A glutamate on one helix of MqsR, a bacterial mRNA interferase, lay where the heavy and light chains of an antibody Fv met the target. The effects on binding described here may be plausible, but they and the structures behind them were computed, never measured.

Target sequence: MEKRSPHSKLSVVKALVEAGKVRATHSARLGAAALGLDLSAVLAVVMELTPADFYKSMTTHADHTVWQDVYRPSTQTGDVYLKLTVIDDVLIVSFKEL

Starting Fv, numbered sequentially along each chain: VH: QVQLQESGAELVRPGASVKLSCKASGYTFTNNGMNWVKQRPGQGLEWIGNINPDNGYTNYNQKFKDKATLTVDKSSNTAYIQLSSPTSEDSAVYYCTRQAPGNPYWGQGTTLTVSA VL: DIQLTQSPALMSASPGEKVTMTCSASSSVLKIYWYQQKPRSSPKPWIYLTNNLASGVPARFSGSGSGTSYSLTISSMEAEDAATYYCQQITDDVLTFGGGTKLELK

Co-folded model of the target and the binder:
Amino acid sequence: MEKRSPHSKLSVVKALVEAGKVRATHSARLGAAALGLDLSAVLAVVMELTPADFYKSMTTHADHTVWQDVYRPSTQTGDVYLKLTVIDDVLIVSFKEL
Amino acid sequence: QVQLQESGAELVRPGASVKLSCKASGYTFTNNGMNWVKQRPGQGLEWIGNINPDNGYTNYNQKFKDKATLTVDKSSNTAYIQLSSPTSEDSAVYYCTRQAPGNPYWGQGTTLTVSA
Amino acid sequence: DIQLTQSPALMSASPGEKVTMTCSASSSVLKIYWYQQKPRSSPKPWIYLTNNLASGVPARFSGSGSGTSYSLTISSMEAEDAATYYCQQITDDVLTFGGGTKLELK
């Protein structure tokens, strides 16, 4: 399922990231590394996200109650596809060249 | 390279509506919000509002919601600010600025003079 | 809305002097941005996300702080550093600027 509004507010996402309540999937770490970025650099991109960067929200295939927010920000390394969700913390699900 | 080219200086009479432009190049125009900032002579910076170029949605500083109208033309990669019923208080430099990680881009500014 | 108060509004420093200016927020913010502006020029991005230098900014500059209290420091003043510095924050897609600190060469 998809929707055109974020499931999680950026203010909530950013507060969790600032508190260190954030992690990334192996896939996201590999995608960032392909762009020469470590986790710290990925989190800096998250902290600079705006509503205008939002693309869509979508549910996982396995669980239609779990929403993931997709952003497409411009970065110093180019345009990226960034997917995140909020569980108890922020999970960076995908980070890759757009 | 990213460039924001603003329109030239304007001299208007009070009450004569004016529209200033900001032409973007060097990036995908619809991927970043465009902000407008006012600076009166010898004064600090005031945020007017922003616009999402993809869908046209705007967010305004309450102070400016009845003064400024932000629009975009996606076909020309151009953002606009229209000022209604200008007064001498609207005489200022108007900047467009694109939010970008670590290095937001600013236009050169457009000087607006509202003179009786 | 969150208000940013910069202090001092005006200061002077001699070459080689350490300079510190502050930006205080009316309520807690996550990150502060700093801009340098010289006369008849647009503001230039200077420090982003509280403590990261923008491209081309000399290493003598640094930013620090958290919550409601933030600062910009120049470890050793140089003549080219004379400018007005503005802090800025973004919360819920609303931008707020401080009133500026004008730094003069003494």

That glutamate was target E48. In the starting design, which served as the initial reference, it was met by heavy-chain P101 and G102 and by light-chain Y33 and L49. Nearby, light-chain K31 formed a salt bridge with target E18.

The first candidate combined heavy-chain N to R at position 32 and R to Q at position 98 with light-chain D to Y at position 93. N32 had hydrogen-bonded to target S74, R98 had grazed the same serine, and D93 had rested against target P51. The modelled interface deteriorated sharply. No reliable pose emerged, so no single replacement could be blamed.

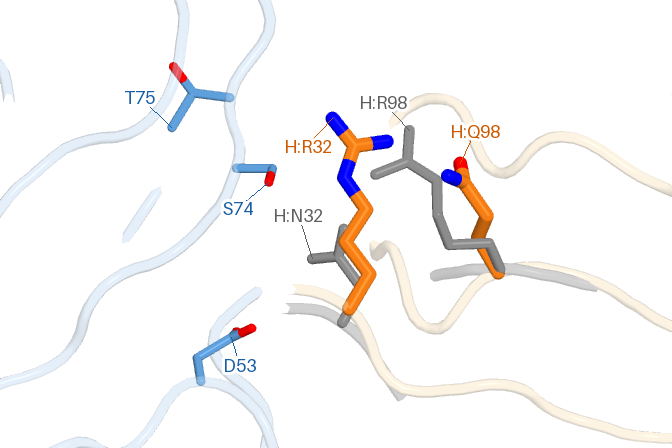
Heavy-chain N to R at position 32 and R to Q at position 98, overlaid on the reference pose near target D53, S74 and T75, with old side chains gray, new ones orange and target residues blue. Each close-up shows one of several predicted models, with close polar atoms joined by dashes; the discussion ignores those that don't recur across predictions.

The next candidate carried heavy-chain G to L at position 102 and light-chain Y to F at positions 33 and 48. All had bordered target E48: G102 bonded to it through the backbone, Y33 lay against it and hydrogen-bonded to it, and Y48 brushed it. The combination was predicted to bind far worse and could not be placed with confidence. Removing hydroxyls and adding bulk beside a carboxylate may have left that charge poorly satisfied.

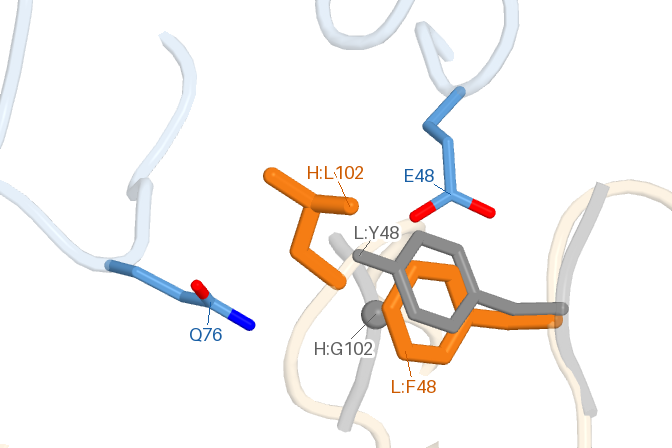
Heavy-chain G to L at position 102 and light-chain Y to F at position 48, overlaid near target E48 and Q76.

Heavy-chain Q to K at position 99 altered a CDR-H3 residue that had only skimmed target T50. This replacement was predicted to destabilize the complex. The lysine formed a salt bridge with target D53, bonded to the backbone of E48 and lay against E48 and T50, but the pose shifted and heavy-chain P101 lost E48. The rearrangement apparently cost more than the charge pair returned.

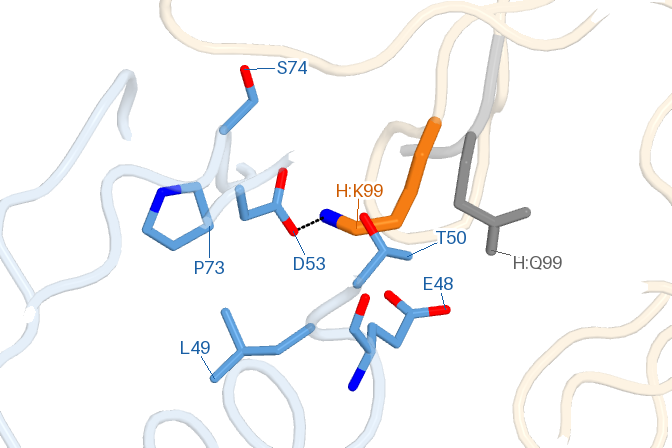
Heavy-chain Q to K at position 99, with target E48, T50 and D53.

Heavy-chain P to I at position 101 exchanged a ring that had nestled against target E48 and T75. Predicted binding was much worse, and no dependable pose was found. A branched, nonpolar side chain may have fitted badly between these polar neighbours.

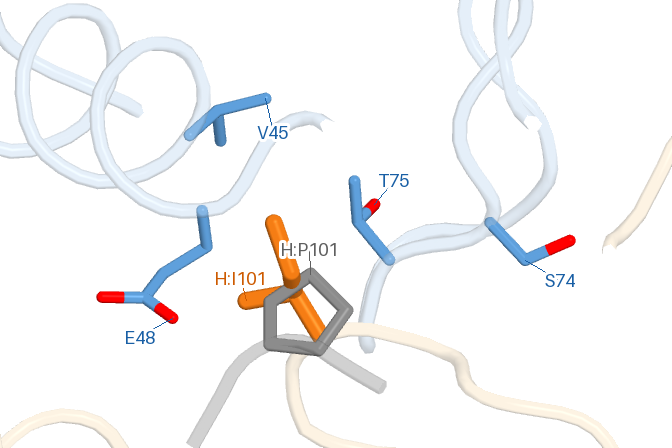
Heavy-chain P to I at position 101, with target V45, E48, S74 and T75.

Another candidate joined heavy-chain Q to K at position 99, A to S at position 100 and P to S at position 101. Q99 and A100 had made only marginal contact with target T50 and E48, respectively, while P101 had lain against E48 and T75. The modelled interface improved, and this became the reference. K99 paired with target D53, and S100 hydrogen-bonded to target S74. S101 bonded to E48, touched V45 and T75, and made a backbone-to-backbone bond with S74, although heavy-chain N32 lost its own bond there. Since the lysine alone had been unfavourable, the serines probably made the difference. Serine offers a hydroxyl and, unlike proline, a backbone NH, both useful against a polar loop.

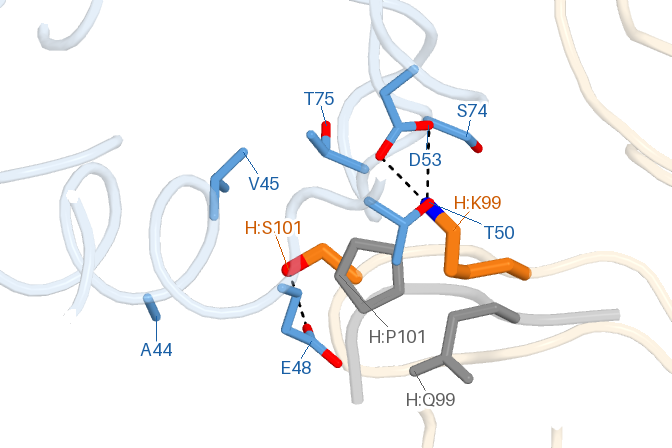
Heavy-chain Q to K at position 99 and P to S at position 101, with target E48, D53, S74 and T75.

Light-chain L to F at position 30 enlarged a CDR-L1 residue that had leaned on target K14 and M47. The candidate was predicted to bind worse. Phenylalanine kept those neighbours and also reached target A15 and E18, so the contacts did not explain the loss.

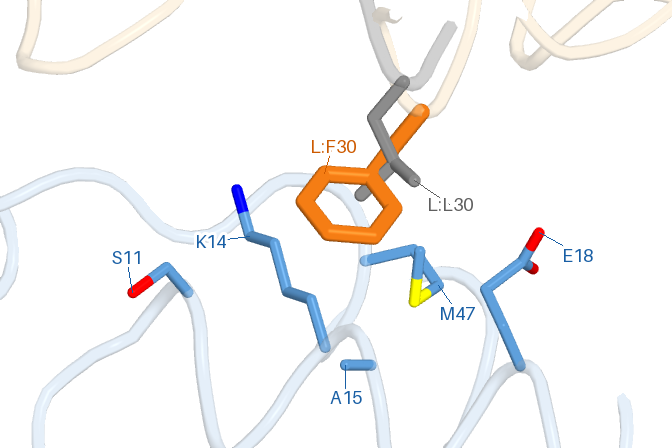
Light-chain L to F at position 30, with target K14, A15, E18 and M47.

Heavy-chain S to M at position 101 replaced the serine that had bonded to target E48 and S74 and touched V45 and T75. It was predicted to destabilize the complex severely. Methionine kept the backbone bond to S74 and spread over target A44, V45 and E48, but neither it nor heavy-chain G102 now hydrogen-bonded to E48. As with isoleucine, nonpolar bulk seemed ill suited to this spot.

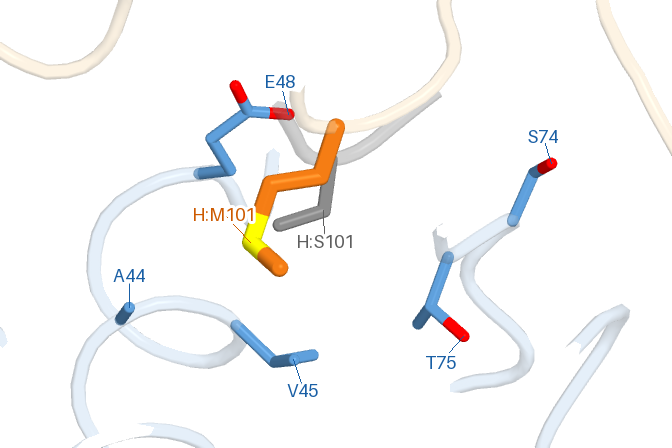
Heavy-chain S to M at position 101, with target A44, V45, E48 and S74.

Light-chain I to R at position 90 changed a CDR-L3 residue that had rested on target T50. This candidate was predicted to bind better and became the reference. R90 kept the T50 contact and added a salt bridge with target E48 and a backbone hydrogen bond to K14. The pose shifted: heavy-chain K99 exchanged target D53 for E48, T30 bonded to target R72, and N31 settled against target D79 and L98. Arginine's long, positively charged side chain probably suited the glutamate, though the wider reseating may also have contributed.

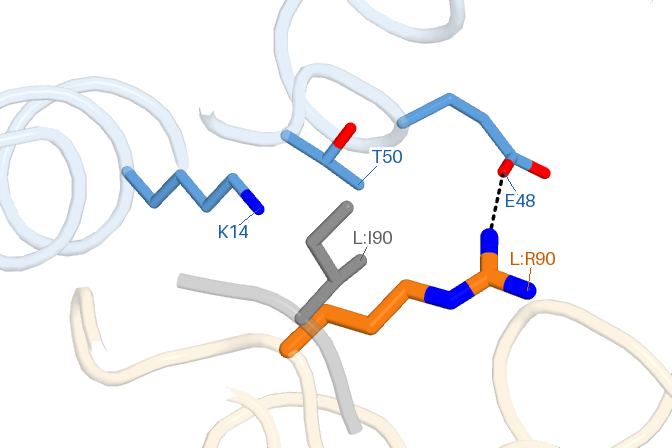
Light-chain I to R at position 90, with the old binder overlaid on the new pose near target K14, E48 and T50.

Heavy-chain N to L at position 50 and Y to F at position 57 were then paired with light-chain Y to V at position 33. N50 had touched target P51 and A52, Y57 had lain along target R4 and K56, and Y33 had covered target E48. The modelled interface deteriorated. L50 retained its neighbours, but F57 merely grazed R4 and V33 made no lasting contact. Light-chain R90 also lost its salt bridge, suggesting that one or both tyrosines had helped to hold the arrangement together.

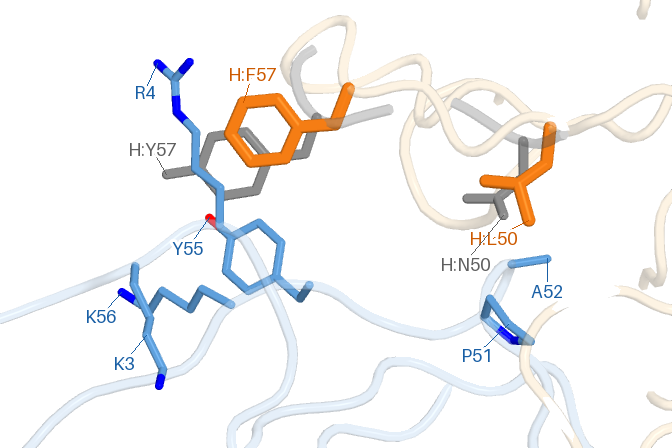
Heavy-chain N to L at position 50 and Y to F at position 57, with target R4, P51, A52 and K56.

A further candidate combined heavy-chain Y to E at position 57 and G to S at position 102 with light-chain Y to R at position 33. Y57 had contacted target R4 and K56, Y33 had contacted target E48, and the backbone of G102 had bonded to target S74 and T75. Binding was predicted to be far worse, with no trustworthy pose. The new charges looked complementary on paper, but losing the rings or the glycine's backbone freedom may have mattered more.

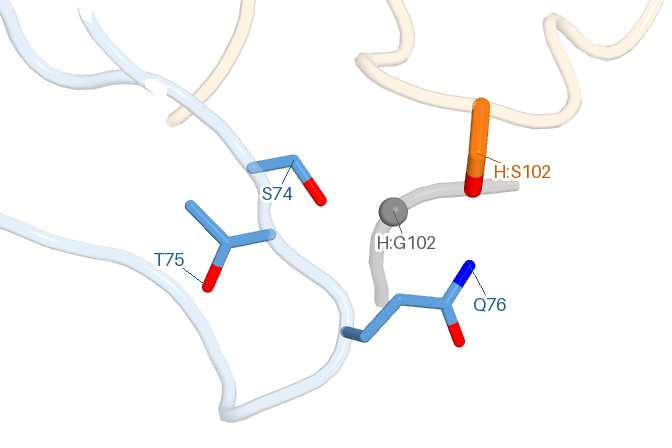
Heavy-chain G to S at position 102, overlaid near target S74, T75 and Q76.

Next came heavy-chain N to S at position 31 and N to H at position 52, with light-chain Y to F at position 33. N31 had bonded to target D79 and touched L98, N52 had bonded to the backbone of target F54, and Y33 had lain against target E48. Together they were predicted to destabilize the complex. S31 held D79 but not L98, H52 traded its bond for contact with target Y55, and F33 hardly reached E48. The R90 salt bridge vanished again, as did the bond from heavy-chain T30 to target R72. Several small losses probably accumulated.

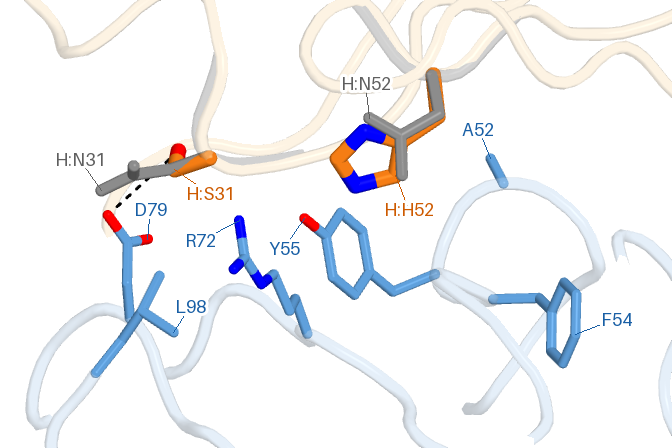
Heavy-chain N to S at position 31 and N to H at position 52, with target F54, Y55, D79 and L98.

Heavy-chain Y to G at position 57, S to F at position 101 and N to D at position 103 were tested together. Y57 had contacted target R4 and K56, S101 had made a backbone bond to target S74, and N103 had no steady partner. The modelled interface deteriorated greatly. F101 touched target A44, V45, E48, T75 and Q76, while G57 and D103 made no stable contact. The pose shifted, and heavy-chain N31 and N32 lost their bonds to target D79 and D53. The large ring may have displaced the binder, although removing Y57 could also have contributed.

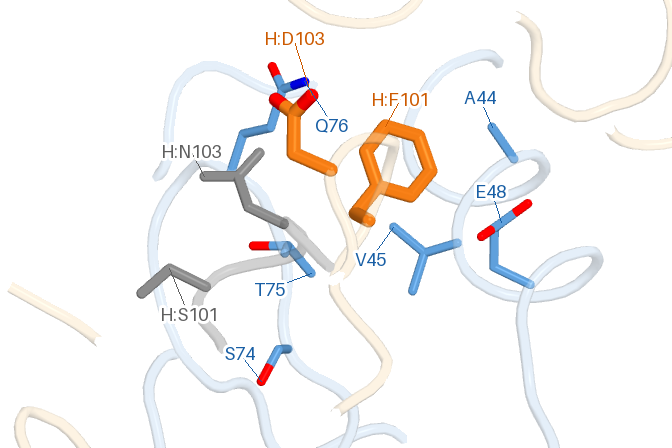
Heavy-chain S to F at position 101 and N to D at position 103, with the old binder overlaid on the new pose near target V45, E48, T75 and Q76.

Heavy-chain N to S at position 50 shortened a CDR-H2 residue that had touched target P51 and A52. Predicted binding was essentially unchanged, and the reference was kept. Serine retained A52 while heavy-chain N59 took up P51, perhaps compensating for the smaller side chain.

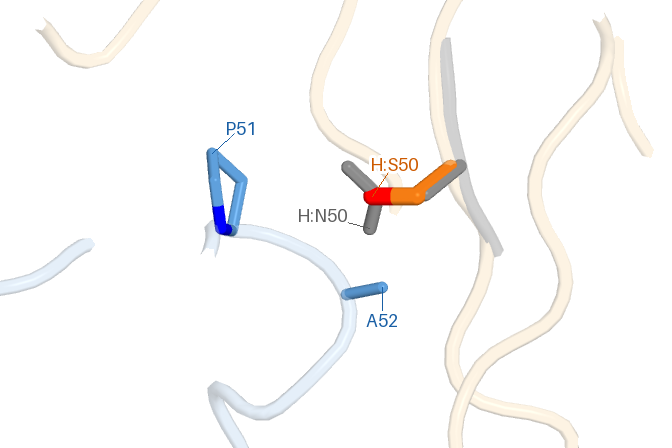
Heavy-chain N to S at position 50, with target P51 and A52.

Another heavy-chain combination was N to Y at position 55, S to K at position 101 and G to S at position 102. N55 had rested on target Y55 and bonded to its backbone, S101 and G102 had made backbone bonds to target S74, and G102 had also bonded to T75. This candidate was predicted to bind much worse. The new tyrosine bonded to target E2 and touched R4, Y55 and K56, but K101 reached only Q76 and S102 had no steady partner. Heavy-chain N31 and N32 again lost their bonds to D79 and D53. Gains at the edge apparently could not offset releasing the target loop.

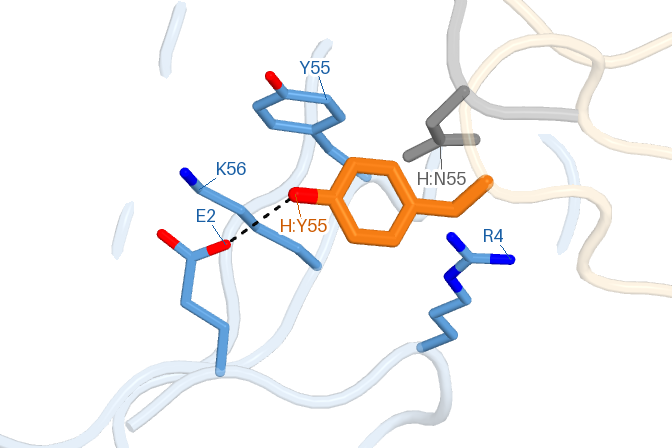
Heavy-chain N to Y at position 55, with target E2, R4, Y55 and K56.

Heavy-chain N to Q at position 32, G to V at position 33 and N to I at position 55 also formed a candidate. N32 had bonded to target D53 and the backbone of R72, G33 had paired backbones with target A52, and N55 had bonded to the backbone of target Y55. The replacements were predicted to destabilize the complex. In a shifted pose, Q32 turned to target S74 and D79, V33 scarcely met A52, and I55 lost steady contact. Hydrogen bonds to backbone require exact spacing, which the new residues probably upset.

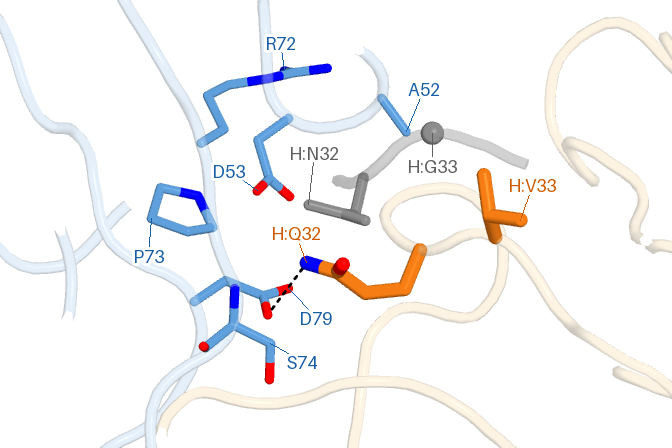
Heavy-chain N to Q at position 32 and G to V at position 33, with target A52, D53, R72, S74 and D79.

The best design was therefore the reference carrying heavy-chain K99, S100 and S101 with light-chain R90. It had a confidently modelled interface and was predicted to bind far better than the starting Fv.

Final sequence: VH: QVQLQESGAELVRPGASVKLSCKASGYTFTNNGMNWVKQRPGQGLEWIGNINPDNGYTNYNQKFKDKATLTVDKSSNTAYIQLSSPTSEDSAVYYCTRKSSGNPYWGQGTTLTVSA VL: DIQLTQSPALMSASPGEKVTMTCSASSSVLKIYWYQQKPRSSPKPWIYLTNNLASGVPARFSGSGSGTSYSLTISSMEAEDAATYYCQQRTDDVLTFGGGTKLELK

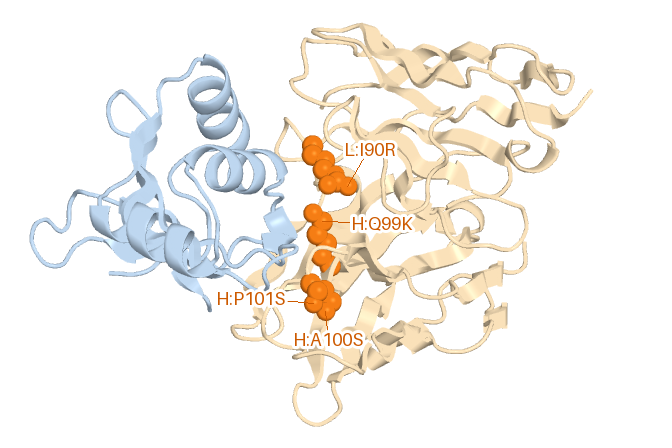
The whole final complex, with the target pale blue, the binder pale orange and side chains differing from the start as orange spheres.

The predictions favoured positive charge around target E48, supplied by light-chain R90 and by heavy-chain K99 when accompanied by the serines. At the target's S74 and T75 loop, they favoured small residues free to make backbone bonds, namely heavy-chain S101 and G102. Every larger replacement at position 101 fared badly, whether alone or in combination. On the other flank, light-chain L30 and K31 covered target K14, E18 and M47, and leucine was preferred to phenylalanine at position 30.

Evidence from combined replacements, and thus less certain, favoured keeping heavy-chain N31, N32, G33, N52 and N55 for their hydrogen bonds, along with the tyrosines at heavy-chain 57 and light-chain 33. Heavy-chain position 50 tolerated serine. Above all, the predictions weighed against adding bulk for the sake of more contact where it displaced a well-placed hydrogen bond.